# Reading an antibody interface with a YCII-related protein

The target, a YCII-related domain-containing protein from Russulaceae: MATTSTPNTKHTFAVWAPDYTDPEAAQRRLAIRAEHLEGIKRLVGEGFIKYGGPVADPESKILNGSLLVVEAESAAAARAVLEKDPYWANNVWDKENLEVRSIDVGVNVR

The starting antibody Fv: VH: EVQLQESGPGLVKPGGSLSLSCAASGFTFSHYHMSWVRQTPERGLEWVAYIYQLGLADYAPSTVKGRFTVSRDNAKNTLYLQMNSLTSEDTAVYYCAATDPFNDWYFDYWGQGTLVTVSS VL: DIQMTQSPASLSASVGDRVTITCRASENIYIFLAWYQQKPGKSPKLLVYNADNLAEGVPSRFSGSGSGTDFSLTISSLQPEDFATYYCQHYDGYSWTFGSGTKLEIK

Predicted complex (target, then binder):
């Protein structure tokens, strides 16, 4: 659903944003977290982020990524917003492995 | 059952030091961020210090003078607060609190509180 | 820093009453506000997070509402165990800030 849609049509995207895996990655995430949260609050308020939160190692629960559901006009537009995040600029999110995939809600289990 | 238990009450003279501890049980301590929060009738609830799973610490502006140090021992499920150069303004009930890192905007669990009195 | 202003400072009410208390933030905090209940001699307990989500085990007579700068906690039919002090709280990424509290007393 790229640029061929009508203007201003919003689509939903899943974002998988793993952190880098070097030994210092968790420390970098914590060091810049406050700036990241400021941006997240704004993006929630603007309606860009619909759901999301940190991802953690299942055993240690040390945070090692982010999972988001966002609305944007295209995957490229969504990615451009994400690349402005402090986690991108400060090498928390792995720039080579950040993925943006188009989704629709199929089952909403309550 | 989640339990957070602060060390017993403390009385100390102005200028003195006191160490608090908080023992955790009923949840996996190493999975949570931890905080110290204090309370007086006059000032209400006041955040003191926050320590992440991996030991990075943050402090409220009231502790900016380097008087307080928070630490944790994940192997012993224990949170610590070292308080130095105490004044009467530090008299308060001190709570330890736990924050789920997936929703770490708020304090999910709280201890029972321990009274620290700084008096001549 | 963001300031959280609660009103009223105290309130007298009867069992069965509908009670609403308020919290105002000094700047836009979107939905990122919590409410805590503190009974005499006890520690605070989380009631509501993200403005309107009830914490685990909280009775449905409690509800939160609001966004931006103005927030409310409502108890639809006051019970004897609800007489307590209520605090709002926000975290801005740097510090946790609490309101001054609303003491709810039995009439």
């Amino acid at each position: 659903m790229a640029t061929t849609s009508t203007p201003n049509t919003k689509h939903t995207f899943a974002v998988w944003a793993p952190d880098y895996t070097d030994p210092e990655a968790a420390q970098r995430r914590l060091a810049i977290r406050a700036e990241h949260l400021e941006g997240i609050k704004r993006l929630v308020g603007e309606g860009f982020i619909k759901y999301g939160g940190p991802v953690a190692d299942p055993e240690s629960k040390i945070l090692n990524g982010s999972l988001l559901v966002v609305e944007a006009e295209s995957a490229a537009a969504a990615r451009a917003v994400l690349e402005k995040d402090p986690y991108w600029a400060n090498n928390v999110w792995d720039k080579e492995n950040l993925e943006v995939r188009s989704i629709d809600v199929g089952v909403n289990v309550r | 059952e989640v339990q957070l238990q602060e060390s017993g009450p403390g009385l100390v003279k102005p200028g003195g030091s006191l160490s608090l501890s908080c023992a955790a049980s009923g949840f996996t301590f190493s999975h949570y961020h931890m905080s110290w929060v204090r309370q007086t009738p006059e000032r209400g609830l006041e955040w003191v210090a926050y320590i992440y799973q991996l030991g990075l610490a943050d402090y409220a502006p009231s502790t900016v003078k380097g008087r307080f140090t928070v630490s944790r021992d994940n192997a012993k499920n224990t949170l610590y607060l070292q308080m130095n150069s105490l004044t009467s303004e530090d008299t308060a009930v001190y709570y330890c609190a736990a924050t789920d890192p997936f929703n770490d905007w708020y304090f999910d669990y709280w201890g029972q509180g321990t009274l620290v009195t700084v008096s001549s | 820093d963001i300031q959280m202003t609660q009103s009223p400072a105290s309130l007298s009410a009867s069992v069965g009453d509908r009670v609403t208390i308020t919290c105002r933030a000094s700047e836009n905090i979107y939905i990122f506000l919590a409410w805590y209940q503190q009974k005499p001699g006890k520690s605070p307990k989380l009631l509501v997070y993200n403005a309107d989500n009830l914490a685990e085990g909280v009775p449905s007579r409690f509800s939160g509402s609001g966004s931006g700068t103005d927030f409310s906690l409502t108890i639809s039919s006051l019970q004897p165990e609800d007489f307590a002090t209520y605090y709002c709280q926000h975290y801005d990424g740097y510090s946790w800030t609490f309101g001054s509290g609303t003491k709810l007393e039995i009439k």

The site combines a helical stretch of the target, including L30, R33, A34, L37, K41 and V44, with strand residues P54 and A56 and the loop from E59 to L63. The heavy chain covers the strand, loop and part of the helical surface, while the light chain lies along the helical stretch. Antibody residues are labelled heavy or light and numbered sequentially along each chain.

All structures and binding effects here are computed, not measured. Each mutant is built on and compared with the reference, the best design so far.

## 1. Light 29 and 91

What does light I29->L/Y91->D do to the starting design?

The modelled interaction gets stronger, and this mutant becomes the reference. Light Y91 packs against and hydrogen-bonds to target R33; light D91 instead forms a salt bridge with it and adds a backbone hydrogen bond involving target K41. Charge pairing is the likely benefit, since light 29 has no steady target contact either way.

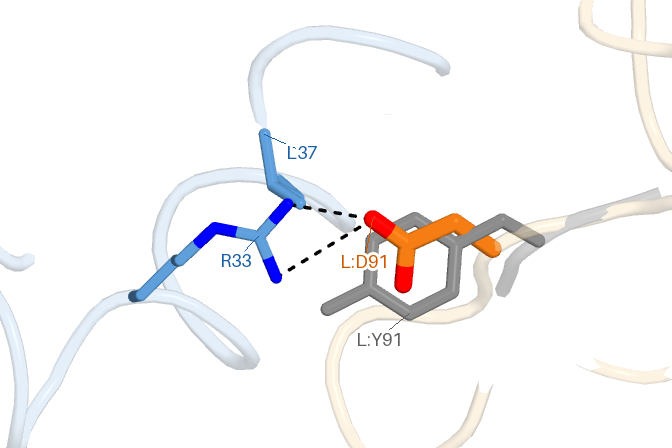
Light Y91->D beside target R33 and L37, with the old side chain gray, the new one orange and the target blue. The close-ups each come from a single predicted structure, whose polar contacts are dashed; a bond that most other predictions lack is treated as absent in the text.

## 2. Light 30 and 91

How does light Y30->W/D91->N fare?

It weakens the modelled interaction. Light W30 covers target K41, R42 and G45 just as tyrosine does. Neutral light N91 keeps the backbone hydrogen bond but loses the salt bridge to target R33, a plausible cause. Heavy Q53 and L56 also lose some packing.

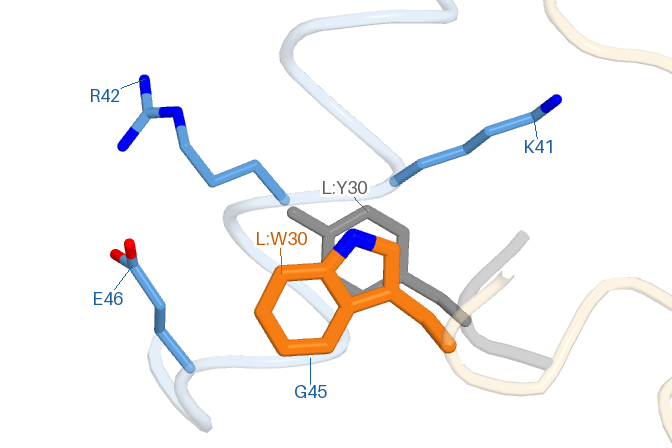
Light Y30->W with target K41, R42, G45 and E46.

## 3. Heavy 58 and light 94

What follows from heavy D58->T with light Y94->F?

The modelled interaction becomes much weaker. Light 94 still rests on target A34, and heavy 58 has no steady contact in either form. Yet the pose shifts, and heavy H31 and Q53 lose hydrogen bonds to the target backbone at E59 and S60. The local contacts do not explain the shift.

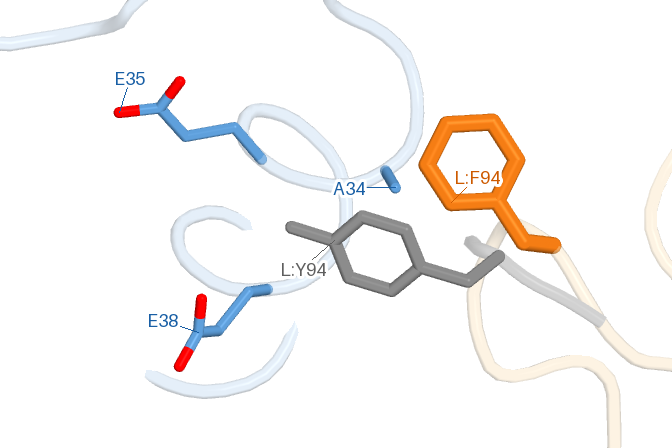
Light Y94->F with target A34, E35 and E38.

## 4. Heavy 102 and 105

What is the effect of heavy F102->Y/W105->Q?

A stronger modelled interaction makes this the new reference. Heavy Y102 keeps the ring's packing on target P54, V55 and A56. Heavy 105 trades packing on target L37 for a hydrogen bond to K41, whose amino group suits glutamine's amide oxygen. Either replacement, or both, could be responsible.

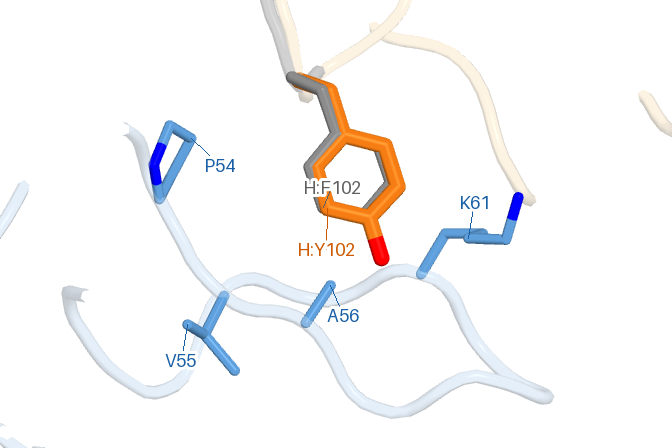
Heavy F102->Y with target P54, V55, A56 and K61.

## 5. Heavy 102 and light 93

How does heavy Y102->I with light G93->M compare?

It is far weaker in the modelled interaction. Heavy I102 reaches target P54 but no longer V55 or A56, suggesting that a branched side chain cannot cover the strand as a ring does. Light M93 packs on target A34, though it may crowd a spot where glycine only grazes the helix.

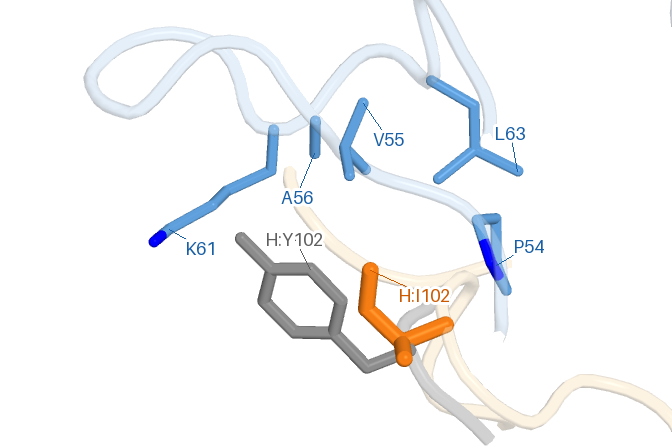
Heavy Y102->I with target P54, V55, A56, K61 and L63.

## 6. Heavy 102 and light 32

What happens with heavy Y102->N and light F32->Y?

The modelled interaction weakens sharply. No reliable pose emerges, so the new contacts are unknown. Asparagine removes the heavy 102 ring from the target strand, while tyrosine adds a hydroxyl where light F32 packs against target K41 and V44. Either could be disruptive.

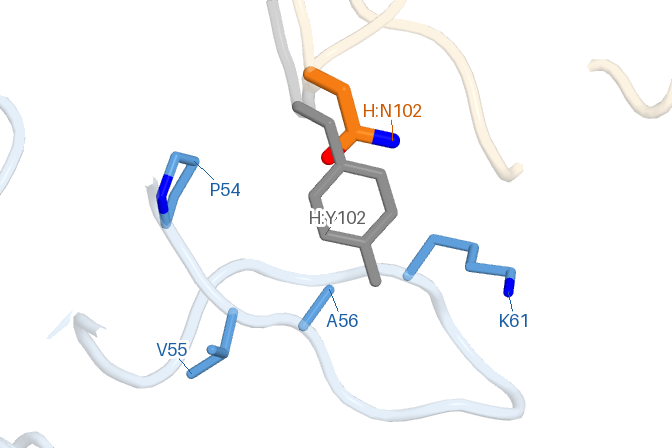
Heavy Y102->N with target P54, V55, A56 and K61.

## 7. Heavy 54 and 102

Where does heavy L54->K/Y102->F leave the design?

It ends up with a weaker modelled interaction. Both positions keep their partners, target I62 for heavy 54 and the strand for heavy 102, but heavy P101 loses its contact with target L63. Lysine may suit the nonpolar I62 less well than leucine, or the tyrosine hydroxyl may matter.

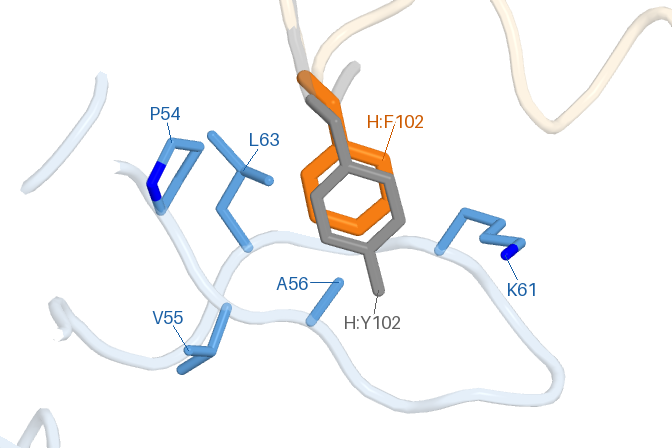
Heavy Y102->F with target P54, V55, A56, K61 and L63.

## 8. Heavy 30 and light 32

What comes of heavy S30->N with light F32->G?

The modelled interaction gets much weaker. Heavy 30 only brushes target S60 in either form, so the likelier cause is the lost light 32 ring, which packs on target K41 and V44 in the reference. Light I31 now touches K41, but heavy Q105 loses its hydrogen bond there and light Y30 loses target R42.

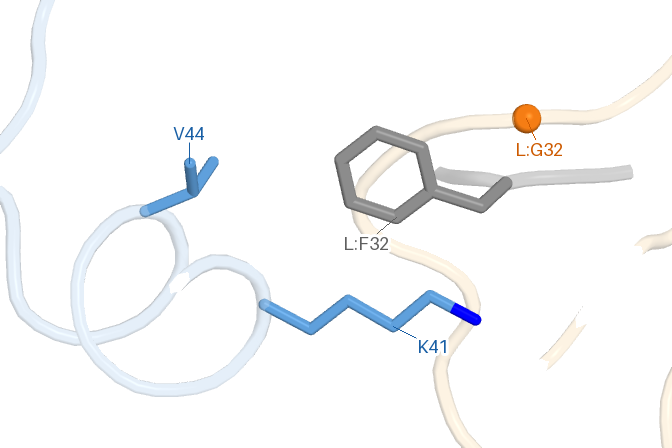
Light F32->G with target K41 and V44.

## 9. Heavy 104 and light 93

How does the design respond to heavy D104->A with light G93->K?

Its modelled interaction weakens greatly, and the pose cannot be placed with confidence. Heavy A104 cannot form the aspartate's salt bridge with target R33, and light K93 brings bulk and positive charge near that same arginine. Both plausibly hurt.

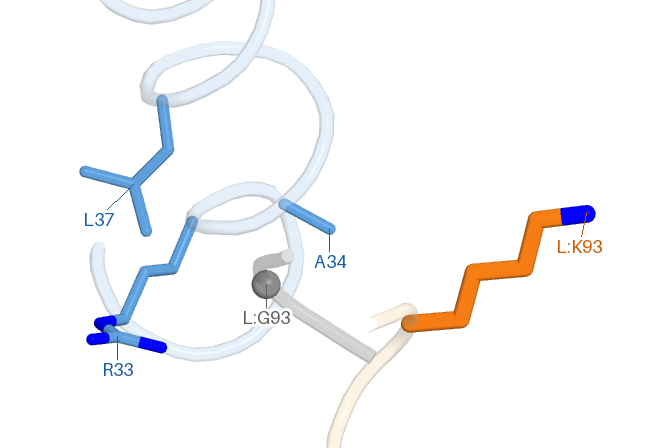
Light G93->K, laid onto the reference pose, with target R33, A34 and L37.

## 10. Heavy 56 and 100

What does heavy L56->H/D100->S bring?

The modelled interaction strengthens, so both replacements enter the reference. Heavy H56 packs on target L30 as leucine does, and heavy 100 has no steady target contact before or after. Heavy Y52 gains packing on target R33, while heavy Y102 loses V55. A small adjustment in fit may be at work, but the contacts give no clear cause.

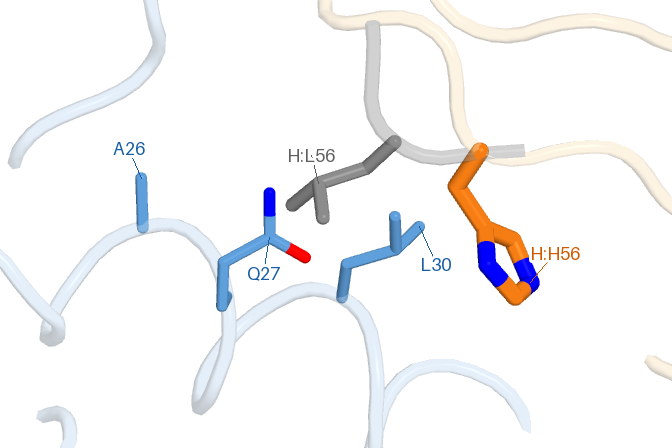
Heavy L56->H with target A26, Q27 and L30.

## 11. Light 30 and 93

What results from light Y30->F/G93->K?

The result is a far weaker modelled interaction. Light F30 retains the packing on target K41, R42 and G45, and light K93 reaches target E38 without a salt bridge. Mutants 5 and 9 also replace this glycine, suggesting that its smallness or backbone flexibility matters, although the lost light 30 hydroxyl may contribute.

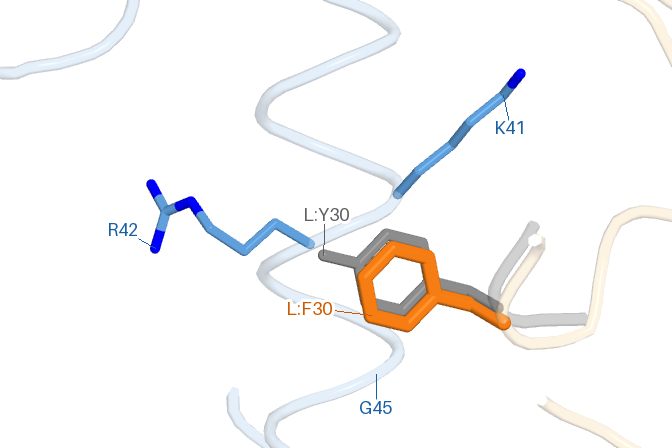
Light Y30->F with target K41, R42 and G45.

## 12. Heavy 56 and 102

How does heavy H56->L/Y102->F turn out?

The modelled interaction gets weaker. Heavy 56 still meets target L30, and heavy 102 still meets P54, A56 and K61. Heavy Y52, however, loses the packing on target R33 that it gains in mutant 10. Histidine may help position that neighbour, though the heavy 102 replacement clouds the comparison.

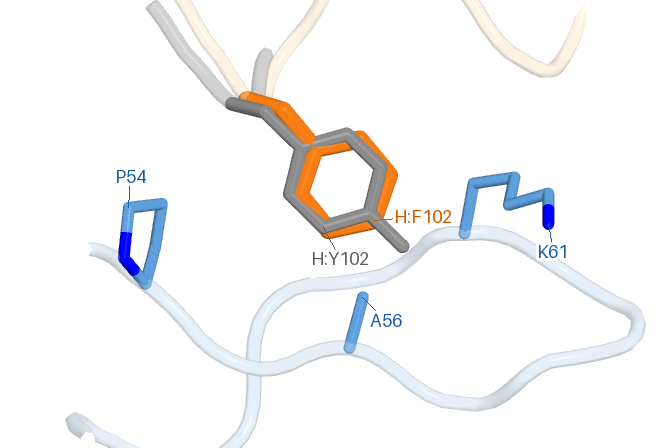
Heavy Y102->F with target P54, A56 and K61.

## 13. Heavy 102 and light 91

What happens when heavy Y102->F is paired with light D91->Y?

This pair greatly weakens the modelled interaction. Heavy F102 adds contact with target V55, and light Y91 packs on R33 and L37, but a hydrogen bond replaces its salt bridge to R33. Together with mutants 1 and 2, this suggests that charge at light 91 is worth more than extra packing.

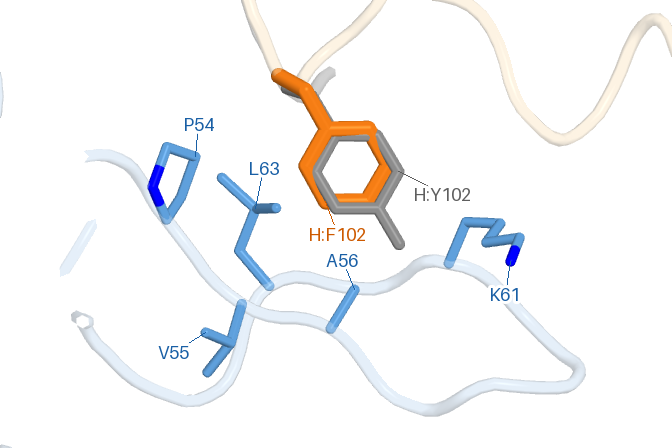
Heavy Y102->F with target P54, V55, A56, K61 and L63.

## 14. Heavy 101 and light 32

What is the outcome of heavy P101->S with light F32->Y?

The modelled interaction is much weaker, with no dependable pose to inspect. Heavy P101 packs on target L63 and probably stiffens its own loop, roles that serine fills poorly. Light Y32 also appears in the similarly unsettled mutant 6, so its hydroxyl may fit badly near target K41 and V44.

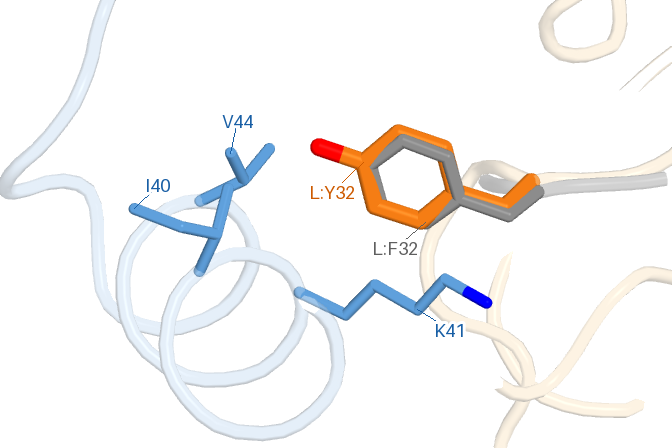
Light F32->Y with target I40, K41 and V44.

## 15. Heavy 56 and light 54

How does heavy H56->L with light L54->Y perform?

Here the modelled interaction weakens. Heavy L56 still packs on target L30, and light 54 makes no steady target contact in either form, so the contacts leave this unexplained. Agreement with mutants 10 and 12 nonetheless points toward histidine at heavy 56.

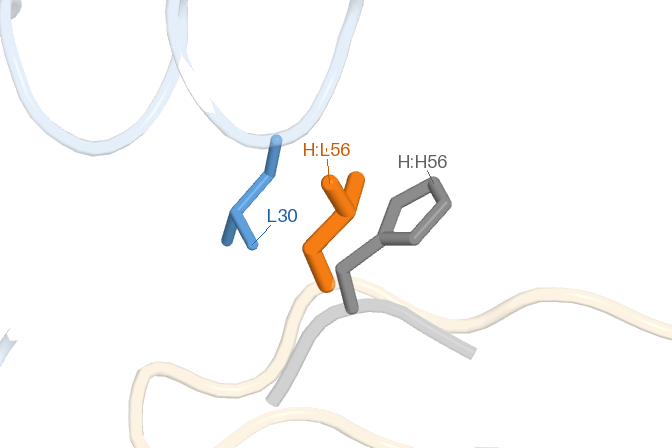
Heavy H56->L with target L30.

## 16. Heavy 53 and light 30

What does heavy Q53->I with light Y30->Q produce?

It produces a much weaker modelled interaction. Heavy I53 packs on target K61 and I62 but gives up glutamine's hydrogen bonds to the S60 and K61 backbone. Light Q30 gains a hydrogen bond to the target G45 backbone but loses R42. Heavy Y102 also loses target P54, and heavy Q105 its bond to K41. New contacts from light H90 and Y94 apparently fail to compensate.

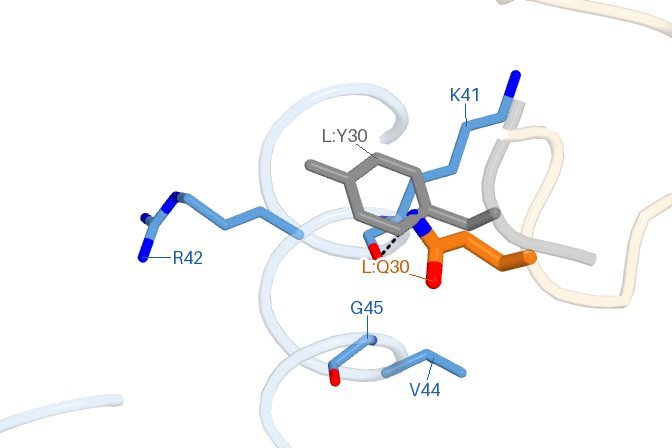
Light Y30->Q with target K41, R42, V44 and G45.

## What the target asks for

The best design is mutant 10, carrying heavy L56->H/D100->S/F102->Y/W105->Q and light I29->L/Y91->D. Its modelled interaction is far stronger than the starting design's, and its predicted interface is confident.

Its sequence: VH: EVQLQESGPGLVKPGGSLSLSCAASGFTFSHYHMSWVRQTPERGLEWVAYIYQLGHADYAPSTVKGRFTVSRDNAKNTLYLQMNSLTSEDTAVYYCAATSPYNDQYFDYWGQGTLVTVSS VL: DIQMTQSPASLSASVGDRVTITCRASENLYIFLAWYQQKPGKSPKLLVYNADNLAEGVPSRFSGSGSGTDFSLTISSLQPEDFATYYCQHDDGYSWTFGSGTKLEIK

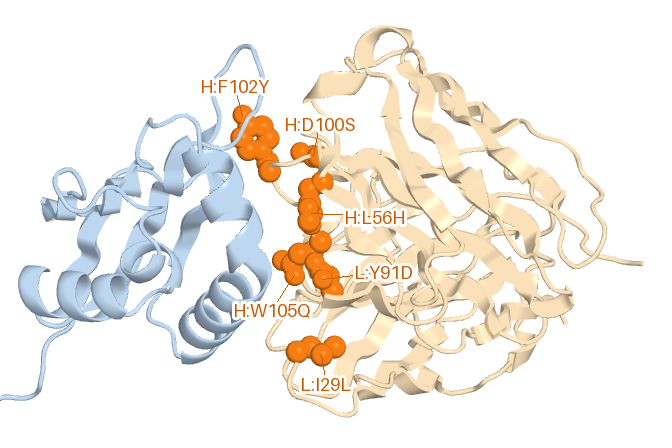
The final complex, with the target pale blue, the antibody pale orange and side chains that differ from the start as orange spheres.

Because the replacements come in pairs, preferences at single positions remain inferences. Along the helical surface, the predictions favor acidic side chains at light 91 and heavy 104 to pair with target R33, and a hydrogen-bonding glutamine at heavy 105 for K41. They also favor light Y30 and F32 against the target's K41 to G45 stretch, light Y94 on A34, and heavy H56 beside Y52 on L30.

Across the strand and loop, they favor an aromatic ring at heavy 102, preferably tyrosine, over target P54 and A56. Nonpolar heavy L54 and P101 meet target I62 and L63, while polar heavy H31 and Q53 bond to the loop's backbone.

The predictions argue against removing either acid near target R33, adding a long side chain at light 93, shrinking or hydroxylating light F32, or trading away the rings at heavy 102 and light 30.